Researcher: The most distinctive residue of this site is a serine: the one where acyl carrier proteins carry their phosphopantetheine arm. The target is such a protein, from Actinomycetes, and the binder is an antibody Fv with a heavy and a light chain. These are the starting sequences.
Target, acyl carrier protein: MEREEVVTALEKALTEVLDQPVHDLKGDTRLFEDLHLDSTTALETLMALEDTIGLEVDPEELDADDFETVDKFTDFVLKAKA
Starting binder, heavy and light chains: VH: QVQLQESGPGLVKPSETLSLTCTVSGGSISKIFYFWGWIRQPPGKGLEWIGSIFGLPSTYYNPSLKSRVTISVDTSKNQFSLKMNSMTAADTAVYYCARQKLIYIKGGGPYPVLFVDYWGQGTLVTVSS VL: QSALTQPPSVSGAPGQRVAISCTGSSANTVLSDGVHWYQQLPRTAPKLLIYGGDFRPSGVPDRFSGSQSGTSASLVITGLQPEDEADYFCQSSDSKRQVKVFGTGTKVTVL

Structure prediction before any mutation:
């Protein structure tokens, strides 16, 4: 799975979860500070990615650092899919 | 297994600031679907939530206490803390630190649940001249 | 401080069934996210007993069960044992926020 595919899936999930268009994410975009995610919408985003790209994640294994930026989250997804 | 341990003074003078620390062992404070919080119980009475901090940028306070409470986290020490200003005799209580877990229940409703899954042992704080 | 209403006390003989109600006040029942129950044995910290209305964590005996409907929730203890003598608190969960509301507490006495 390529980085572009992860970012596209993330944009789609965030669009649904935040109920507003999300596109053209930059790698350094901060998920909580810039996109205003909270713990609930972060959890909803993970559920949406499970549905679309088969991401299976134990929530107890997620670190705050994994959710810092789009790049860090993409790295996390690619590692989980490997 | 996660364990929570409160530390701080047991006696505070009226109008002074209470400062308590909770040390977390057996788990990381940096995990994002846990909230870290403080709950108090006056002797012989019920439980009152003071506030909680989420592992990324949000802190949530009981509205009745918000003006005098600060909760903070120190990830390098795996600790979180409570400061409460302007203490009065009414603030005498056992203070608990707590871990709260956020989950979706599959097959349940479309909403997550948030509950305390671990409590500290509690520390009595007495406010007295 | 708003609270969820519980009876102040209930009692039963060993082996009996007791039930503890938890009722939200009018505008904000806060039961939509589920009700959680905590047991507090004498001179100890509370511990989780039931979460999400009816889920029992590992290690909690199956004689403890929960249910909820509308503005009310209930904790039931069957086969009452002397060690069940404790205070029991319900708590509503608003996972979007930000306000936790505990019940008024119920003392269970084993006769």
């Amino acid at each position: 799975m390529e980085r572009e595919e992860v970012v596209t899936a993330l944009e789609k999930a965030l669009t649904e979860v935040l109920d507003q268009p999300v596109h053209d994410l930059k790698g350094d975009t901060r998920l909580f500070e810039d996109l205003h995610l909270d713990s609930t919408t972060a959890l909803e985003t993970l559920m949406a990615l499970e549905d679309t790209i088969g991401l299976e994640v134990d929530p107890e294994e997620l670190d705050a650092d994994d959710f810092e930026t789009v790049d860090k989250f993409t790295d996390f997804v690619l590692k989980a899919k490997a | 297994q996660v364990q929570l341990q409160e530390s701080g003074p047991g006696l505070v003078k009226p109008s002074e600031t209470l400062s308590l620390t909770c040390t977390v062992s057996g788990g990381s404070i940096s995990k994002i679907f846990y909230f870290w919080g403080w709950i108090r119980q006056p002797p012989g009475k019920g439980l009152e939530w003071i506030g909680s901090i989420f592992g990324l940028p949000s802190t949530y306070y009981n509205p009745s206490l918000k003006s005098r409470v600060t909760i903070s986290v120190d990830t390098s020490k795996n600790q979180f803390s409570l400061k409460m200003n302007s203490m009065t005799a009414a603030d005498t209580a056992v203070y608990y630190c707590a871990r709260q877990k956020l989950i979706y229940i599959k097959g349940g409703g479309p909403y997550p649940v948030l509950f305390v899954d671990y409590w500290g042992q509690g520390t009595l704080v007495t406010v007295s001249s | 401080q708003s609270a969820l209403t519980q009876p102040p006390s209930v009692s039963g003989a060993p082996g009996q069934r007791v039930a503890i109600s938890c009722t939200g006040s009018s505008a904000n029942t806060v039961l939509s996210d589920g009700v959680h129950w905590y047991q507090q044995l004498p001179r100890t910290a509370p511990k989780l007993l039931i979460y999400g209305g009816d889920f029992r964590p590992s290690g909690v005996p199956d004689r403890f069960s929960g249910s909820q409907s509308g503005t009310s929730a209930s904790l039931v203890i069957t086969g009452l044992q002397p060690e069940d003598e404790a205070d029991y608190f319900c708590q509503s969960s608003d996972s979007k926020r930000q306000v936790k509301v505990f019940g008024t507490g119920t003392k269970v006495t084993v006769l």
What surrounds that serine, and how does the antibody meet it?

Modeller: The serine is the target's Ser39, counting sequentially along each chain as shown, as I do for the antibody too. Around it lie greasy target residues, including Phe32, Leu43, Leu46, Leu62 and Phe67, and an acidic edge with Glu60, Glu61 and Asp63. The heavy chain's three loops cover nearly all of this, while the light chain adds one contact, at the target's Thr40. Structures and outcomes alike come from computation on the modelled interface, not from experiment.

Researcher: Start in heavy CDR-H1. What does heavy Phe35Tyr do, adding a hydroxyl to an aromatic ring?

Modeller: Predicted binding is unchanged, so the parent stays as it is. Phe35 packs against the target's Ser39, and Tyr35 does the same. The mutant loses the packing of heavy Tyr34 on Glu60, with no visible cost. Presumably the ring matters more here than the hydroxyl.

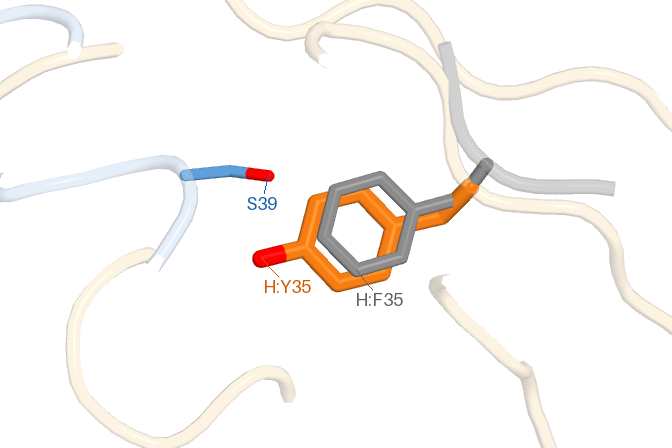
Heavy Phe35Tyr beside the target's Ser39, with the old side chain gray, the new one orange and the target blue. In every panel, a dashed line is a polar contact in that particular model; some don't hold up in repeat predictions, and the text doesn't count them.

Researcher: Now two changes together: heavy Tyr34Ser in CDR-H1 and heavy Leu102Phe in CDR-H3. One side chain shrinks, the other grows.

Modeller: This mutant is predicted to bind more weakly, and the parent is kept. In the parent, Tyr34 packs on and hydrogen-bonds to the target's Glu60, while Leu102 packs on Ser39 and Leu43. Neither new side chain can be placed reliably in the model, so its contacts are unknown. Serine is probably too small to replace the tyrosine, but the pair can't be separated.

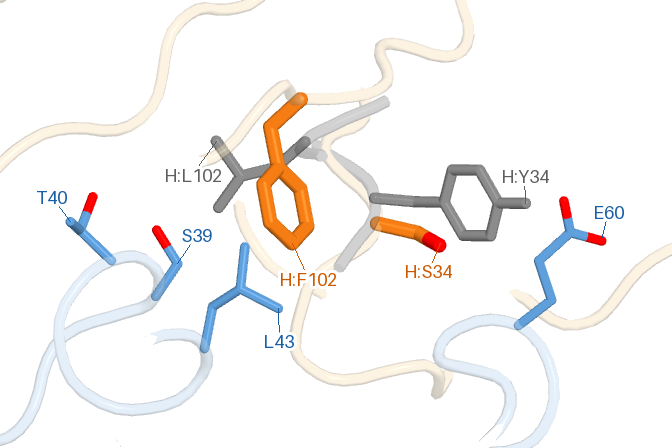
Heavy Tyr34Ser and Leu102Phe, laid onto the earlier design's pose, near the target's Ser39, Thr40, Leu43 and Glu60.

Researcher: In CDR-H2, what about heavy Leu56Gly, which removes the side chain altogether?

Modeller: Predicted binding is greatly improved, and Gly56 joins the parent. That is surprising on contacts alone: Leu56 packs on the target's Phe32 and Ala64, and Gly56 touches nothing steadily. Heavy Phe33 gains packing on Phe67, while Tyr34 loses its hydrogen bond to Glu60. Those shifts don't account for so large a gain.

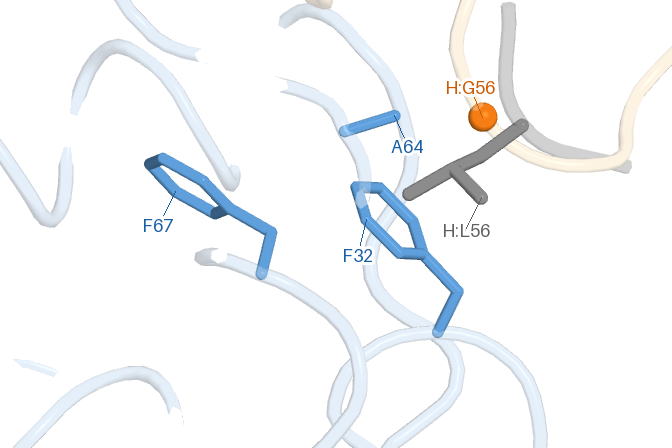
Heavy Leu56Gly near the target's Phe32, Ala64 and Phe67.

Researcher: Next, heavy Ser30Leu in CDR-H1 with heavy Phe54Asn in CDR-H2: one position turns greasy, the other polar.

Modeller: The pair is predicted to weaken binding, so neither change is kept. Residue 30 holds the target's Ala64 backbone to backbone, and Leu30 still does. Phe54 packs on Phe32 and Ser39; Asn54 has only a hydrogen bond to Ser39. Heavy Lys31 also lets go of Glu61, although Tyr34 regains its bond to Glu60. Swapping an aromatic ring for a small polar group likely hurts, but this mutant doesn't isolate it.

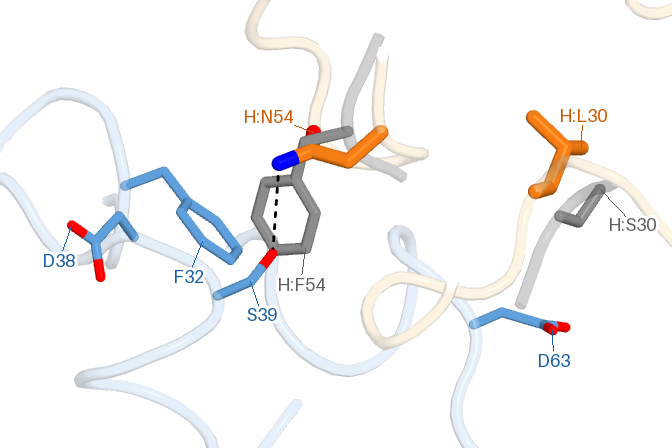
Heavy Ser30Leu and Phe54Asn near the target's Phe32, Asp38, Ser39 and Asp63.

Researcher: What about heavy Pro57Trp, a much larger side chain in CDR-H2?

Modeller: Predicted binding is reduced, and Pro57 stays. Yet the contacts look richer: Pro57 packs on the target's Phe32, whereas Trp57 packs on Phe32 and Ala64 and hydrogen-bonds to Glu33. The contact list offers no explanation for the loss.

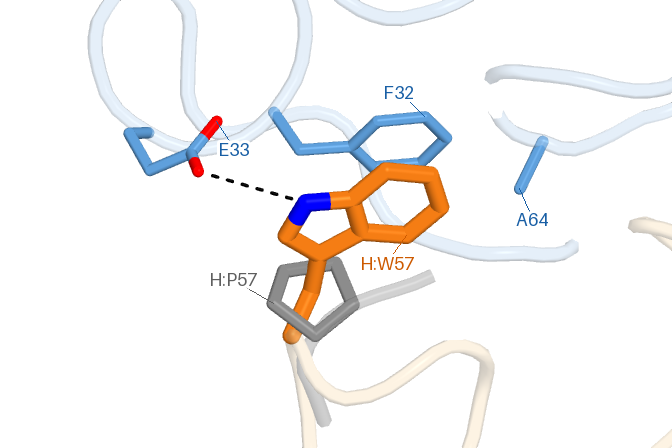
Heavy Pro57Trp near the target's Phe32, Glu33 and Ala64.

Researcher: And heavy Gly55Arg together with heavy Pro57Leu, also in CDR-H2?

Modeller: This mutant is predicted to bind far more weakly; the parent is unaltered. Gly55 only grazes the target's Ala64, and Pro57 packs on Phe32. The model gives no trustworthy position for Arg55 or Leu57. A long charged side chain may fit poorly where glycine sits, but the damage can't be assigned to either change.

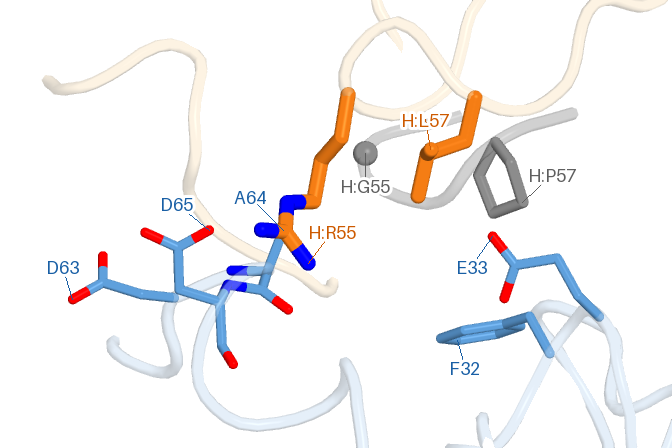
Heavy Gly55Arg and Pro57Leu, laid onto the earlier design's pose, near the target's Phe32, Glu33, Asp63, Ala64 and Asp65.

Researcher: Take heavy Phe54Asn by itself, then, without the change at position 30.

Modeller: On its own it is still predicted to weaken binding, and Phe54 remains. Packing on the target's Phe32 and Ser39 gives way to a hydrogen bond to Ser39. The backbone of heavy Ile32 also bonds to Ser39, and Tyr34 bonds to Glu60, but Phe33 loses Phe67 and Lys31 trades Glu61 for Asp63. The new polar contacts apparently don't repay the lost aromatic packing.

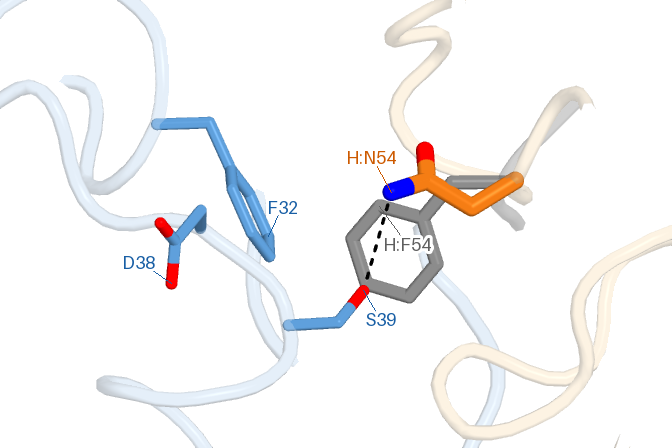
Heavy Phe54Asn near the target's Phe32, Asp38 and Ser39.

Researcher: Moving to CDR-H3: heavy Ile103Val, a slight trim, with heavy Tyr111Arg, which swaps a ring for a positive charge.

Modeller: Predicted binding is strongly reduced, and both changes are dropped. Little happens directly: Ile103 brushes the target's Leu43 and Glu60, Val103 only Leu43, and residue 111 has no steady contact either way. Elsewhere, Phe33 loses Phe67 and Lys101 loses its packing on Glu60, while Tyr34 and Tyr104 gain contacts with Glu60 and Glu44. None of this clearly explains the size of the drop, or which change causes it.

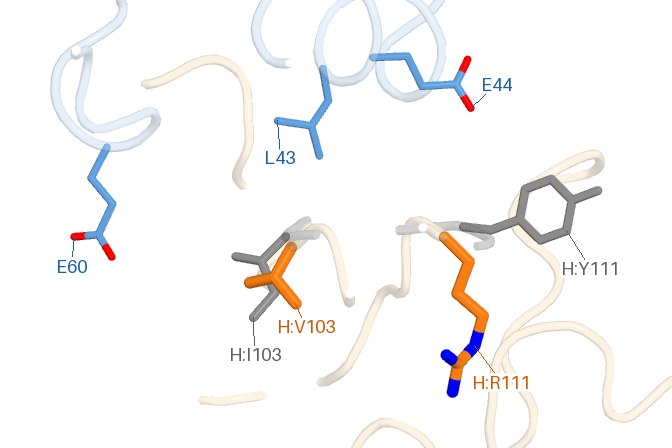
Heavy Ile103Val and Tyr111Arg near the target's Leu43, Glu44 and Glu60.

Researcher: Back in CDR-H1, does heavy Ser30Thr matter? It keeps the hydroxyl and adds a methyl.

Modeller: Predicted binding stays level, so the parent keeps Ser30. The backbone hydrogen bond with the target's Ala64 persists, and Thr30 adds one to Asp63. That extra bond seems to be worth little.

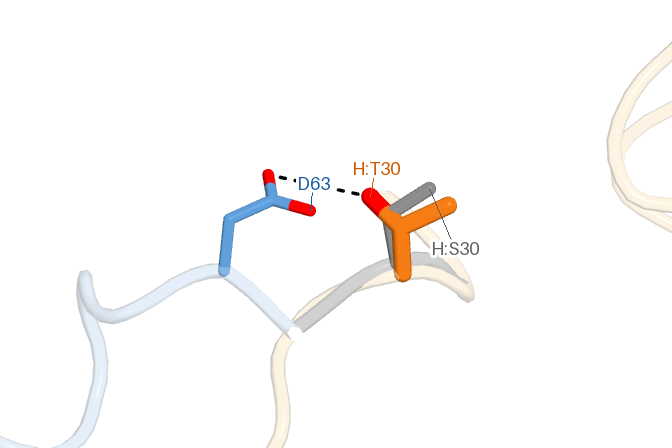
Heavy Ser30Thr near the target's Asp63.

Researcher: Heavy Ile32Leu, also in CDR-H1, merely rearranges a greasy side chain. Does that register?

Modeller: It does: the mutant is predicted to bind more tightly, and Leu32 enters the parent. Both side chains pack on the target's Phe32, Leu62, Ala64 and Phe67, and both keep the backbone-to-backbone bond with Leu62. Leu32 gives up Asp63, Phe33 gives up Phe67, and Tyr34 regains its bond to Glu60. Leucine's shape may simply suit this greasy patch better.

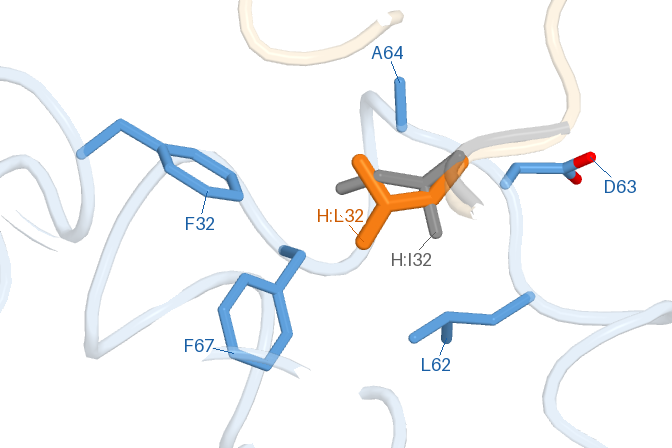
Heavy Ile32Leu near the target's Phe32, Leu62, Asp63, Ala64 and Phe67.

Researcher: At the same position, what does heavy Leu32Asp do, putting a negative charge there?

Modeller: It is predicted to weaken binding severely, and Leu32 stays. The leucine's greasy contacts have no dependable replacement, since the model can't settle where Asp32 goes. A charged side chain is a poor match for Phe32, Leu62 and Phe67, and the target's acidic residues nearby probably make it worse.

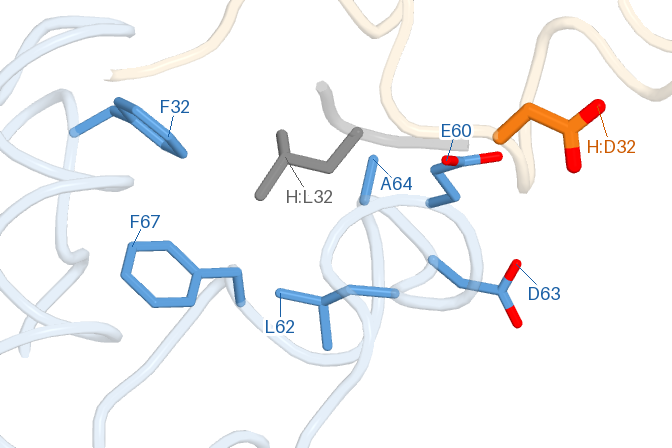
Heavy Leu32Asp, laid onto the earlier design's pose, near the target's Phe32, Glu60, Leu62, Asp63, Ala64 and Phe67.

Researcher: And the light chain? Light Ser95Glu in CDR-L3 introduces a negative charge.

Modeller: No real difference is predicted, and Ser95 is retained. In the current parent it only skims the target's Thr40, and Glu95 has no steady contact. Heavy Tyr34 loses its bond to Glu60 again. A residue this marginal probably has little to lose.

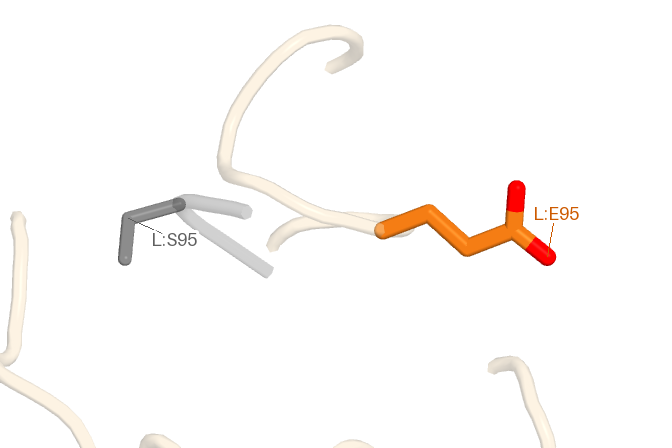
Light Ser95Glu, with the old binder laid onto the new pose and no target residue close enough to be drawn.

Researcher: Now heavy Tyr34Phe in CDR-H1, removing a hydroxyl, with heavy Pro112Ile in CDR-H3.

Modeller: Together they are predicted to strengthen binding, and both enter the parent. Phe34 loses the hydrogen bond to the target's Glu60 but still packs on it. Ile112 keeps Pro112's packing on Thr40 and Leu43 and adds Glu44, while Phe33 loses Leu46. The extra greasy contact at 112 may help, though the two contributions remain entangled.

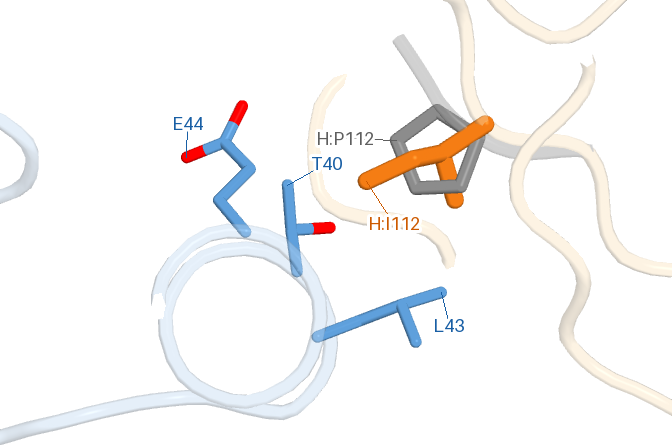
Heavy Pro112Ile near the target's Thr40, Leu43 and Glu44.

Researcher: In CDR-H3, heavy Lys101Arg exchanges one positive charge for another. What follows?

Modeller: Predicted binding holds steady, and the parent keeps Lys101. Either side chain packs on the target's Glu60 and forms a salt bridge with it, as their shared charge would suggest.

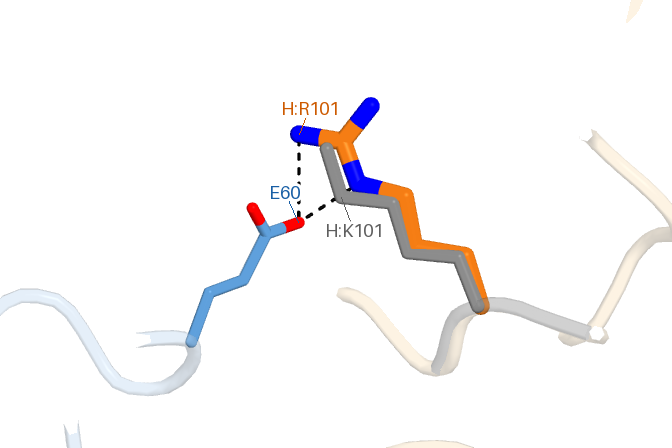
Heavy Lys101Arg beside the target's Glu60.

Researcher: What if position 54 stays greasy but loses its ring, as in heavy Phe54Leu?

Modeller: The mutant is predicted to bind much more weakly, so Phe54 is kept. Phe54 packs on the target's Phe32 and Ser39; Leu54 just grazes Ser39. Lys31 also loses its packing on Glu61, while Phe33 regains Leu46. Greasiness alone appears insufficient here without the broad aromatic ring.

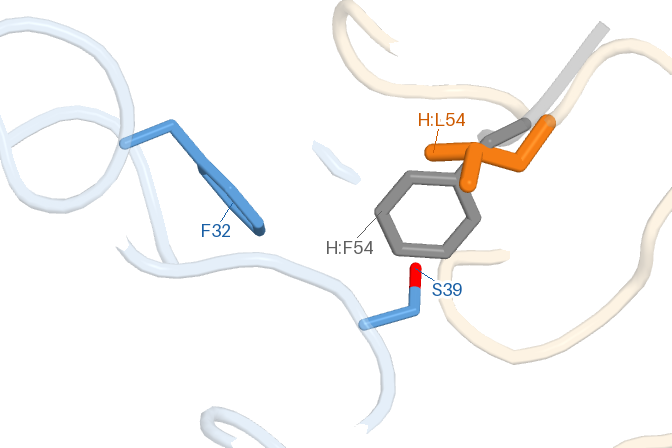
Heavy Phe54Leu near the target's Phe32 and Ser39.

Researcher: Heavy Phe34Asn tests a small polar side chain at position 34. How does it fare?

Modeller: Predicted binding falls, and Phe34 stays. It packs on the target's Glu60, whereas Asn34 makes no steady contact, even though Phe33 picks up Leu46. Asparagine is likely too small to replace the ring's packing.

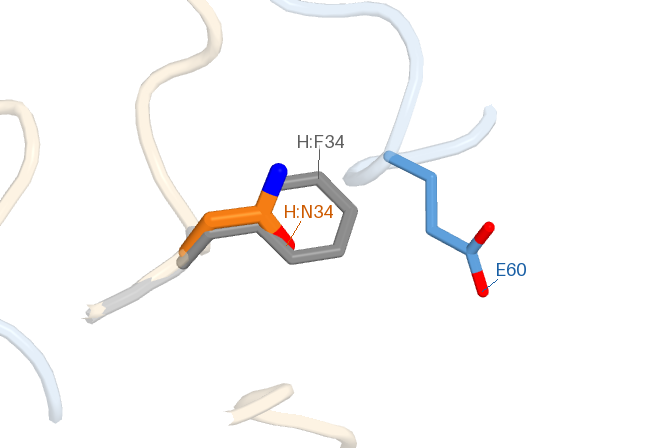
Heavy Phe34Asn beside the target's Glu60.

Researcher: Does the charge at heavy position 101 matter at all? Consider heavy Lys101Ala.

Modeller: Predicted binding is essentially unchanged, and Lys101 remains in the parent. Ala101 loses both the packing on the target's Glu60 and the salt bridge, so that bridge seems to contribute little overall.

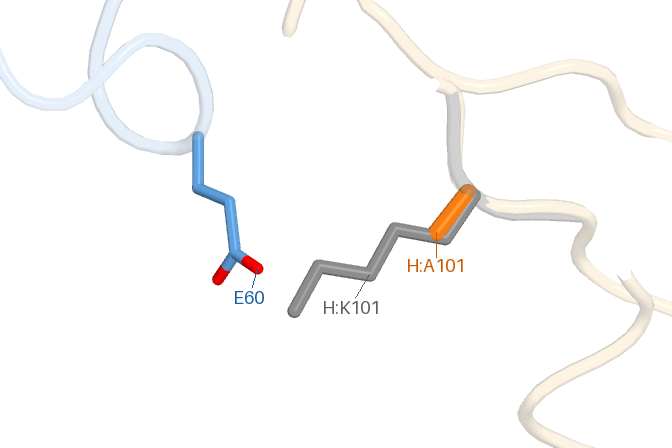
Heavy Lys101Ala beside the target's Glu60.

Researcher: Finally, heavy Phe33His with heavy Phe34Val, which replaces two neighboring rings in CDR-H1.

Modeller: The pair is predicted to weaken binding sharply, and both phenylalanines stay. Phe33 packs on the target's Ala42, Leu43 and Pro59; His33 packs on Glu60 instead, and Val34 holds nothing steadily. Lys31 loses Glu61, and Leu32 loses Phe32. Putting a more polar ring in a greasy pocket is a plausible cause, but the two changes aren't separated.

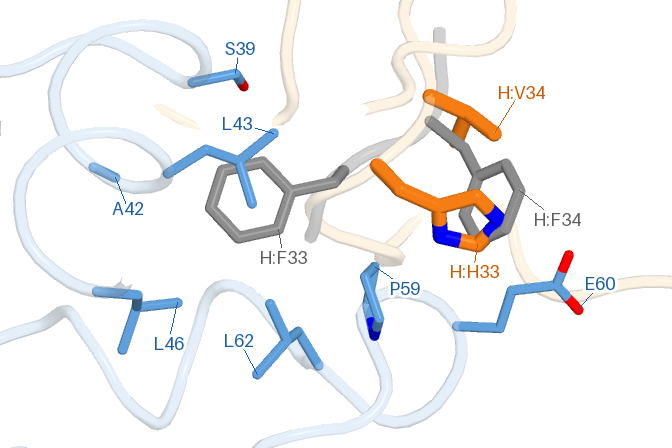
Heavy Phe33His and Phe34Val near the target's Ser39, Ala42, Leu43, Leu46, Pro59, Glu60 and Leu62.

Researcher: Which design is best overall, then?

Modeller: The last parent, carrying heavy Ile32Leu, Tyr34Phe, Leu56Gly and Pro112Ile. It is predicted to bind far more tightly than the start.
Best design, heavy and light chains: VH: QVQLQESGPGLVKPSETLSLTCTVSGGSISKLFFFWGWIRQPPGKGLEWIGSIFGGPSTYYNPSLKSRVTISVDTSKNQFSLKMNSMTAADTAVYYCARQKLIYIKGGGPYIVLFVDYWGQGTLVTVSS VL: QSALTQPPSVSGAPGQRVAISCTGSSANTVLSDGVHWYQQLPRTAPKLLIYGGDFRPSGVPDRFSGSQSGTSASLVITGLQPEDEADYFCQSSDSKRQVKVFGTGTKVTVL

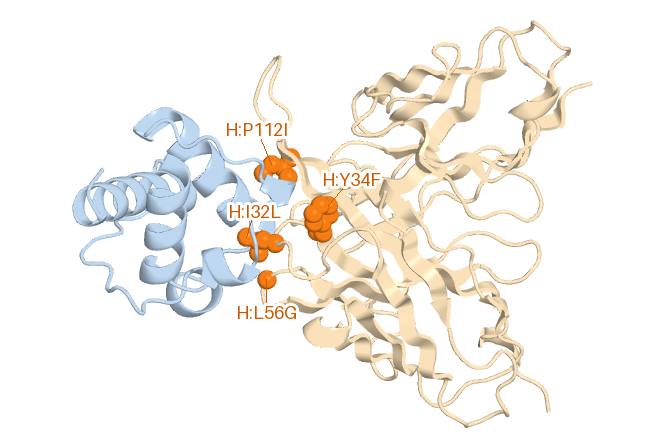
The whole final complex, target pale blue and binder pale orange, with the side chains that differ from the start as orange spheres.

Researcher: So what does this target want from a binder?

Modeller: The predictions favor a greasy, largely aromatic heavy-chain surface. Position 54 wants phenylalanine against the target's Phe32 and Ser39; both asparagine and leucine cost binding. Position 32 favors leucine over isoleucine and rejects aspartate. Position 34 favors an aromatic ring against Glu60: asparagine alone is worse, while serine, valine and the favorable phenylalanine are seen only in pairs. Phe33 looks worth keeping in its greasy pocket, and isoleucine at 112 looks promising, but both readings also rest on paired changes.

In CDR-H2, glycine at 56 is strongly favored, for reasons the contacts don't show. Proline at 57 is preferred to tryptophan, and arginine at 55 is suspect, though tested only alongside another change.

Other positions are forgiving: phenylalanine or tyrosine at 35, serine or threonine at 30, and lysine, arginine or alanine at 101. The warning is against counting contacts: a new hydrogen bond or salt bridge to this acidic edge often brings no predicted gain, while losing a well-placed ring usually costs.